The starting design was a 65-residue minibinder with one helix and two strands, set against a DUF3108 domain-containing protein from a Marinimicrobia bacterium. Its helix lay along a largely hydrophobic surface, while each strand paired with a target strand through backbone hydrogen bonds.

Target: MNGIGTYHARFKARTNPALDRLYKLRDQVDIWMDETDLFTHQLKKNIREGNYHKKVLTTIHYDASLAIINSDTVEITGLVRDPYSLFYYLRTLPLNVGQLMEFTSFENKKSIFFKLAVTGRETVKTRAGNFNCLVVRPFRQGKTLFKNEGDMQVWFSDDERHLPIQIQIKMKFGSMHLKLKEIINQKAG

Starting design: MSEDEAELTVIFEEISEAVDIFMRALALSLEIREDDTRSASGSLIFQDGNKRLKFDLSGTLRKER

All structures and effects on binding here were predicted by computer, not measured. Every edit was to the binder, and residues named by letter and number are the target's unless marked otherwise.

The first mutant combined F to A at position 22 with D to S at 48, and predicted affinity held about level. On the helix, binder F22 had reached I167, I169, M176, H177 and L178, whereas alanine kept only M176. The serine, on the first strand, hydrogen-bonded to the backbone of F173, and binder E14 found new contacts. These gains may have offset the loss. The starting design remained the running best.

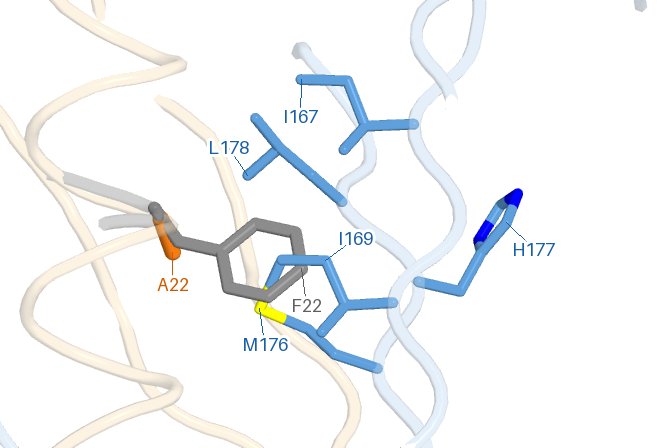
F to A at position 22 near I167, I169, M176 and L178, with the old side chain gray, the new one orange and target residues blue. Dashes in these pictures mark polar contacts in a single prediction; the description keeps to bonds found in a majority of the models.

With F to Y at 12, E to D at 17 and L to Q at 44, predicted affinity fell sharply, and no reliable bound structure emerged. The original residues had touched Y23, F146 and M176, respectively. Shortening the glutamate may have cost its hydrogen bond to the K147 backbone, and glutamine is a polar substitute beside methionine.

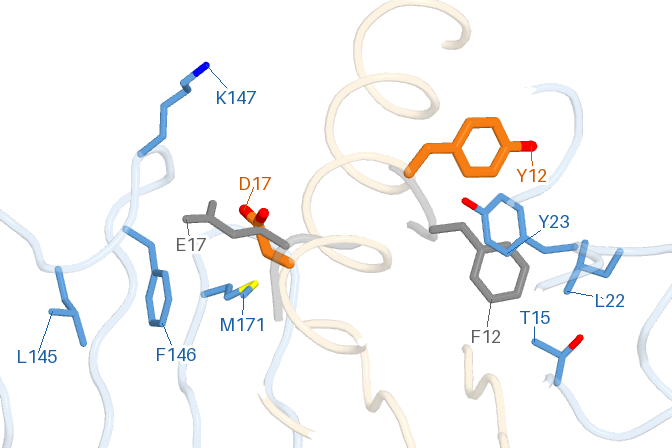
F to Y at 12 and E to D at 17, with Y23, F146 and K147.

Changing L to K at 28 and G to L at 59 sent predicted affinity far down and left the binder's placement uncertain. Binder L28 had nestled among F87, Y88, R91 and P164, where lysine would bring a positive charge close to arginine. Leucine at 59 also added bulk to the second strand near R10 and F11.

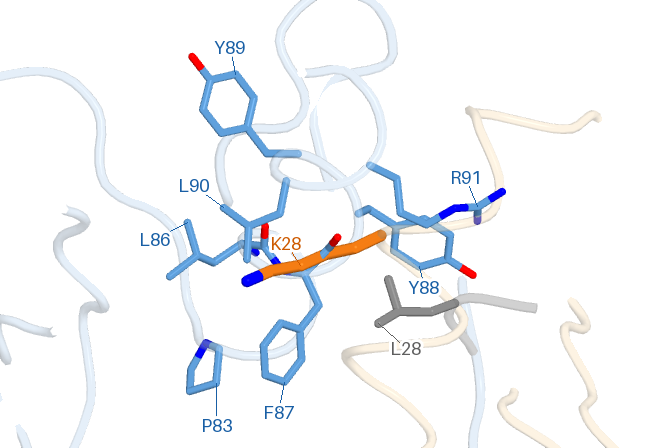
L to K at 28, overlaid on the earlier pose, with F87, Y88 and R91.

The next mutant carried F to R at 12, L to Q at 28 and D to G at 36. Predicted affinity rose. The arginine traded Y23 for Y52 and a salt bridge with E49. Glutamine stayed against F87 and P164 and added a side-chain hydrogen bond to R91, while the loop glycine gave up K187. Both new polar bonds plausibly helped, though neither was tested alone. This became the running best.

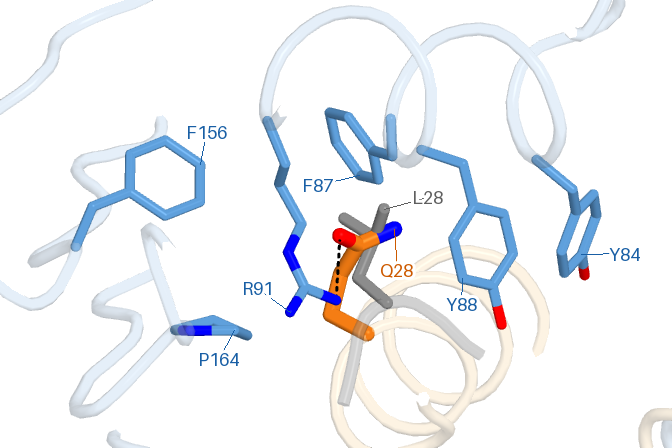
L to Q at 28, with F87, Y88, R91 and P164.

A to V at 25 and K to R at 63 raised predicted affinity over that design. Alanine had only grazed I167 and L178, and valine sat against both, suggesting that it filled spare hydrophobic space under the helix. Arginine, on the second strand, preserved lysine's contact with Y7 and salt bridge to E35. Both edits joined the earlier three in the running best.

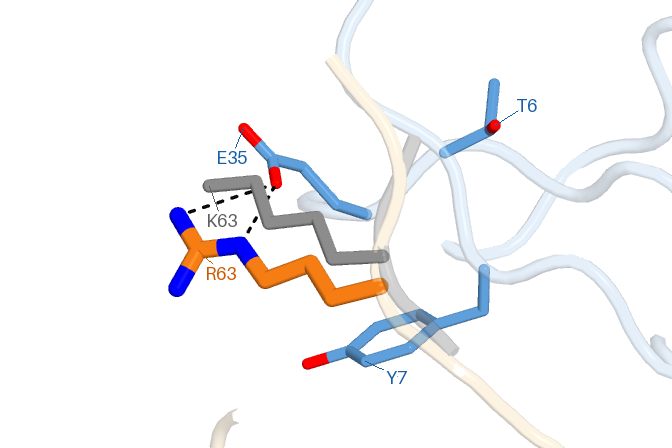
K to R at 63, with T6, Y7 and E35.

Predicted affinity fell when G to A at 42 was paired with G to L at 59. Both strand positions gained contacts, alanine with L178 and leucine with A9 and F11. However, binder V25 lost L178 and binder L30 lost F11, so the added bulk may simply have displaced existing packing.

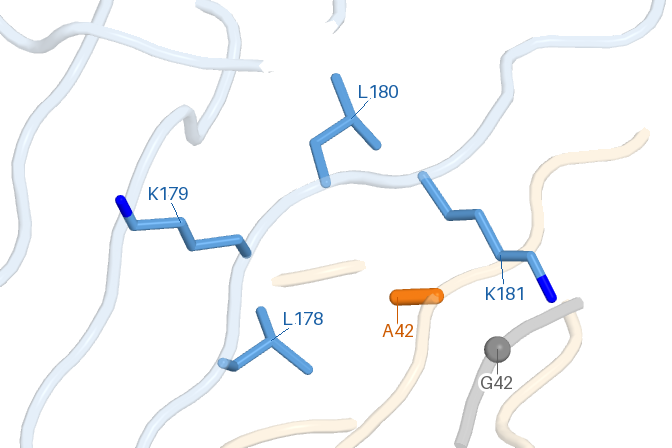
G to A at 42, with L178, K179, L180 and K181.

E to D at 14, M to G at 23 and L to F at 57 together brought a steep fall in predicted affinity, with no dependable pose. Binder E14 had touched F173, binder M23 had covered F11, K12 and Y84, and binder L57 had rested on A13. Glycine removes a side chain and tends to destabilize helices, making it a likely contributor.

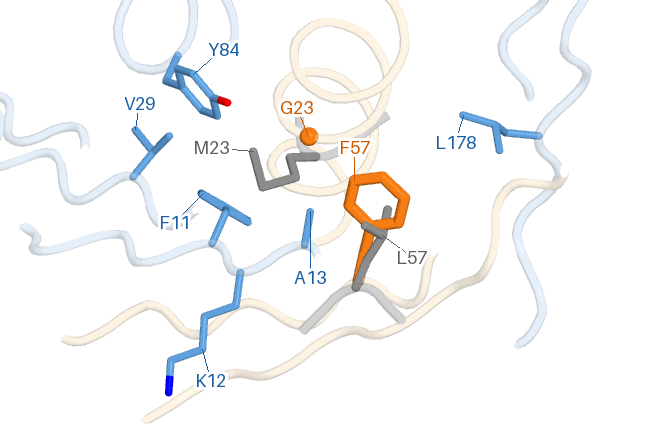
M to G at 23 and L to F at 57, with F11, K12, A13 and Y84.

For F to I at 22 with L to E at 57, predicted affinity dropped heavily, and the complex could not be modelled with confidence. The ring at 22 had contacted I169, M176 and L178, but alanine had been tolerated there earlier. Suspicion therefore leaned toward the new charge beside A13, although isoleucine's branched shape could also have mattered.

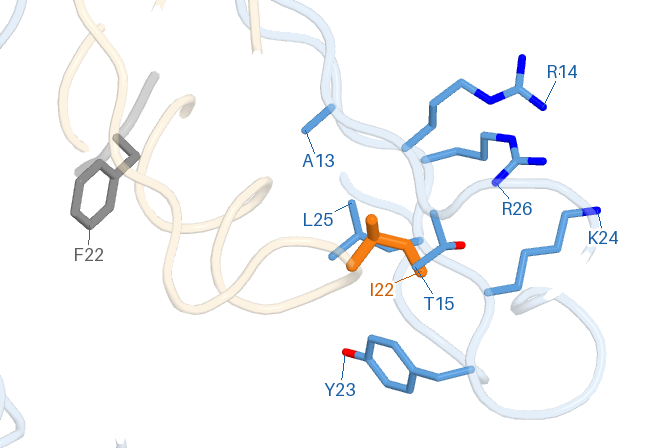
F to I at 22, overlaid on the earlier pose, with A13, R14, T15 and L25.

Replacing L with R at 26 and F with L at 55 cut predicted affinity severely and left no trustworthy pose. Binder L26 had lain just within reach of F11, L178 and L180, an oily setting for a charge. On the second strand, leucine offered less surface than the ring that had met T15 and L25.

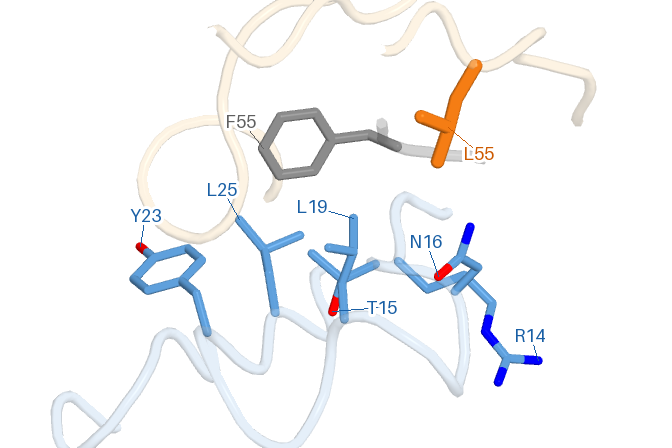
F to L at 55, overlaid on the earlier pose, with T15, L19 and L25.

A mutant with A to I at 27, L to A at 44 and T to S at 60 showed a large fall in predicted affinity. Isoleucine kept F11 and leaned on Y88, but lost alanine's backbone hydrogen bond to that tyrosine. Position 44 exchanged M176 for L178, and serine retained the strand pairing with R10. Binder V25 also lost L178, perhaps reflecting a shifted helix.

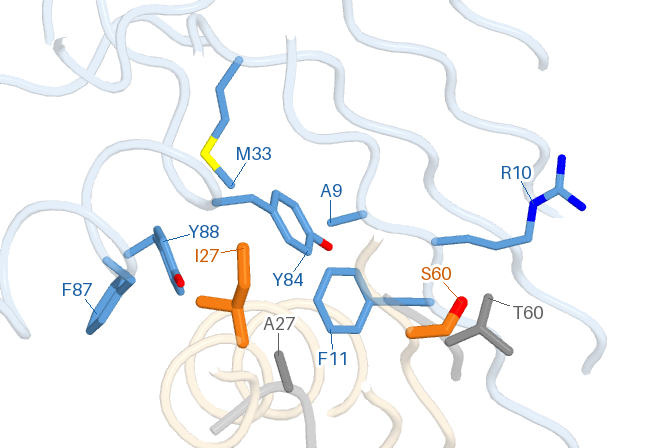
A to I at 27 and T to S at 60, with R10, F11 and Y88.

After R to Y at 12 and R to M at 33, predicted affinity was much lower. Tyrosine turned toward Y23, as the original phenylalanine had, abandoning Y52 and the E49 salt bridge. Loop position 33 hardly met the target either way. That pointed to the lost charge pair, although binder Q28 also lost its side-chain bond to R91.

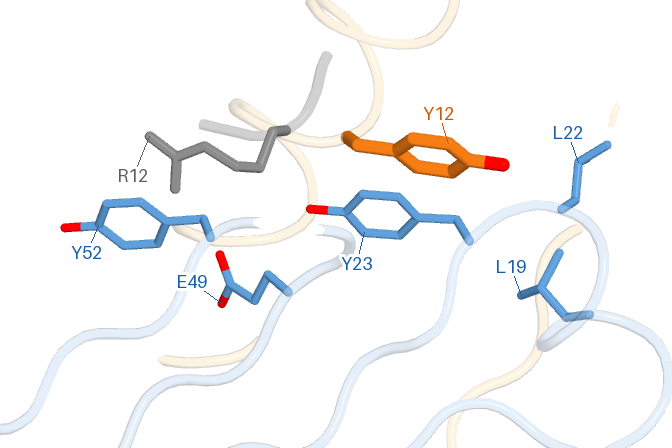
R to Y at 12, with Y23, E49 and Y52.

M to F at 23, L to P at 30 and R to F at 38 lowered predicted affinity steeply. The ring at 23 extended methionine's reach to A13, D27 and V29. Proline, in the loop, left F11 for I183 and N185, while position 38 moved from N185 to F11. The backbone bonds from binder positions 27 and 30 to Y88 vanished, suggesting a disruptive rearrangement at the helix's end.

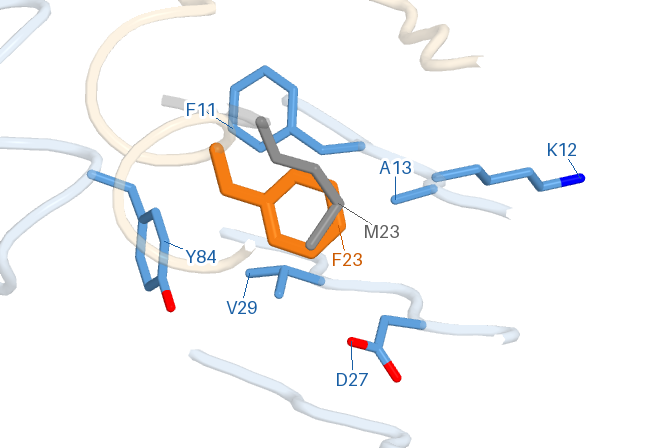
M to F at 23, with F11, A13, D27, V29 and Y84.

Predicted affinity plunged with L to A at 30 and F to Q at 55, and the binder found no convincing position. Binder L30 had touched F11, and binder F55 had touched T15 and L25. Each edit removed hydrophobic surface, probably weakening two separate anchors.

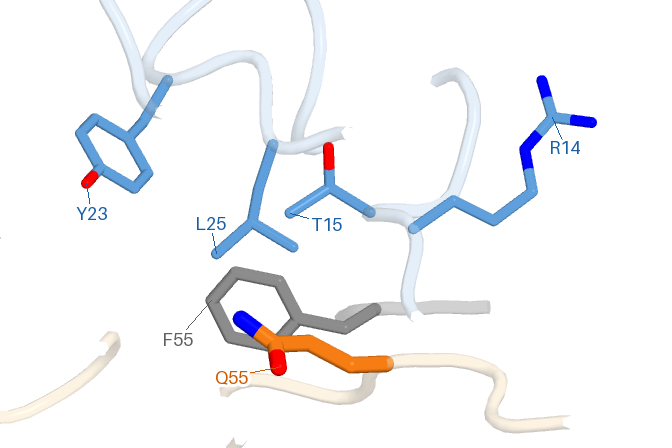
F to Q at 55, with T15, Y23 and L25.

Three strand edits, F to L at 46, L to G at 57 and E to K at 64, made predicted affinity fall. Leucine lost the ring's hold on F173, G174 and M176, and glycine only brushed A13. Lysine kept the backbone pairing with T6 but lacked glutamate's hydrogen bonds to H8 and W32. Any of these losses could have contributed.

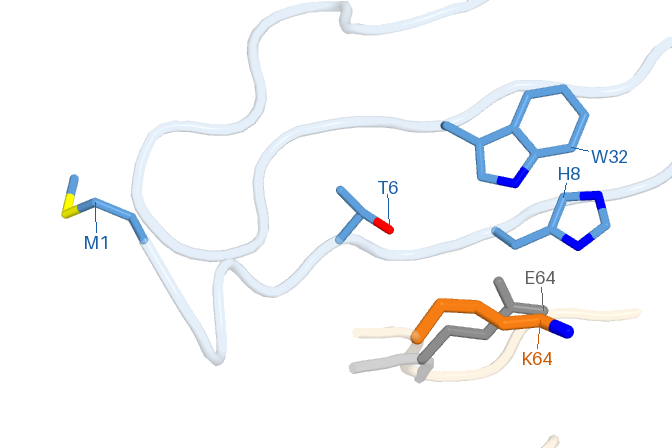
E to K at 64, with T6, H8 and W32.

Combining S to P at 29, F to D at 55 and R to Y at 63 drove predicted affinity far lower, without a credible pose. Proline could distort the helix end that had touched I183, aspartate brought charge toward L25, and tyrosine could not form the E35 salt bridge.

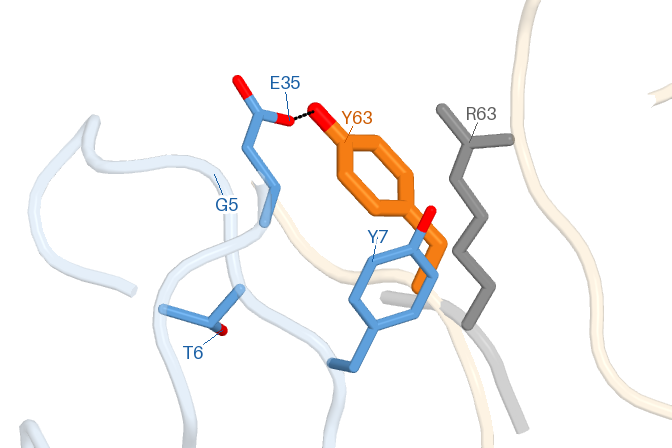
R to Y at 63, with T6, Y7 and E35.

Q to L at 28, F to Y at 46 and D to N at 56 produced a large drop in predicted affinity. Leucine added packing with R91 and F156 but exchanged the side-chain bond to R91 for a backbone one. Tyrosine hydrogen-bonded to the F173 backbone in place of packing against that residue. Asparagine kept the pairing with R14 but lost a salt bridge to K181. The lost polar bonds may have outweighed the gains.

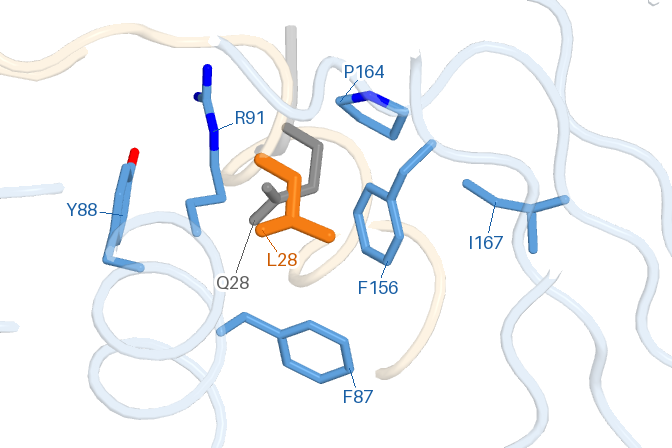
Q to L at 28, with F87, R91, F156 and P164.

With S to Y at 16, R to D at 33 and Q to W at 47, predicted affinity fell a long way, and the pose became uncertain. Binder S16 had hydrogen-bonded to E49, where a ring might not fit. Position 33 had scarcely touched Y7, and 47 had paired with S175 through its backbone, so their contacts explained little.

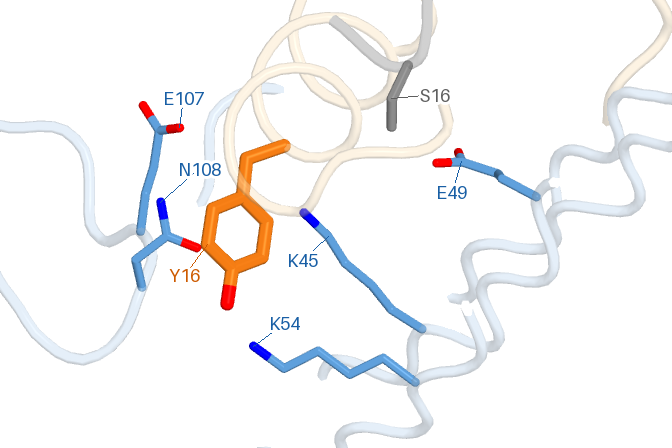
S to Y at 16, overlaid on the earlier pose, with K45, E49 and E107.

The overall best carried F to R at 12, A to V at 25, L to Q at 28, D to G at 36 and K to R at 63. Its interface was modelled confidently, and its predicted affinity was far above that of the start.

Final design: MSEDEAELTVIREEISEAVDIFMRVLAQSLEIREDGTRSASGSLIFQDGNKRLKFDLSGTLRRER

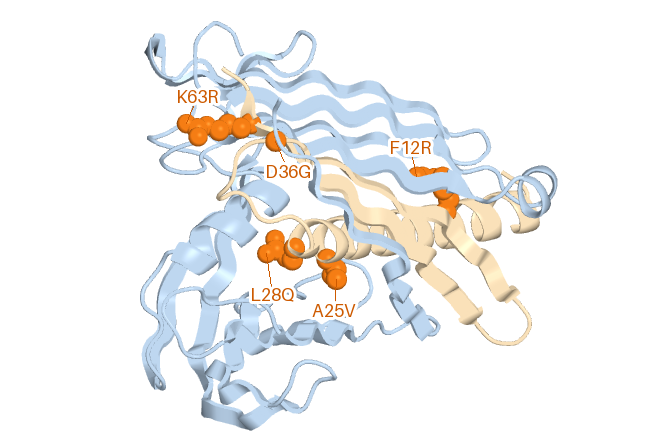
The final complex, with the target pale blue, the binder pale orange and the changed side chains as orange spheres.

Since edits always came in groups, single-position preferences remain inferences. The predictions favored two strands paired along the target's backbone, from T6 to R14 and from S175 to Q186, with a helix covering the hydrophobic surface. Packing came from binder I21 near F146, V25 against I167 and L178, M23 and L30 against F11, L44 and F46 on M176, F55 on L25 and L57 on A13.

Around that core, the predictions favored matched polar side chains: arginine at 12 for E49, glutamine at 28 for R91, aspartate at 56 for K181, a positive charge at 63 for E35 and glutamate at 64 for H8 and W32. They disfavored mutants that put charge into hydrophobic sites, replaced binder F55, enlarged the glycines at 42 and 59, or placed proline at the helix's end. Extra contacts counted for little when established packing and hydrogen bonds were lost with them.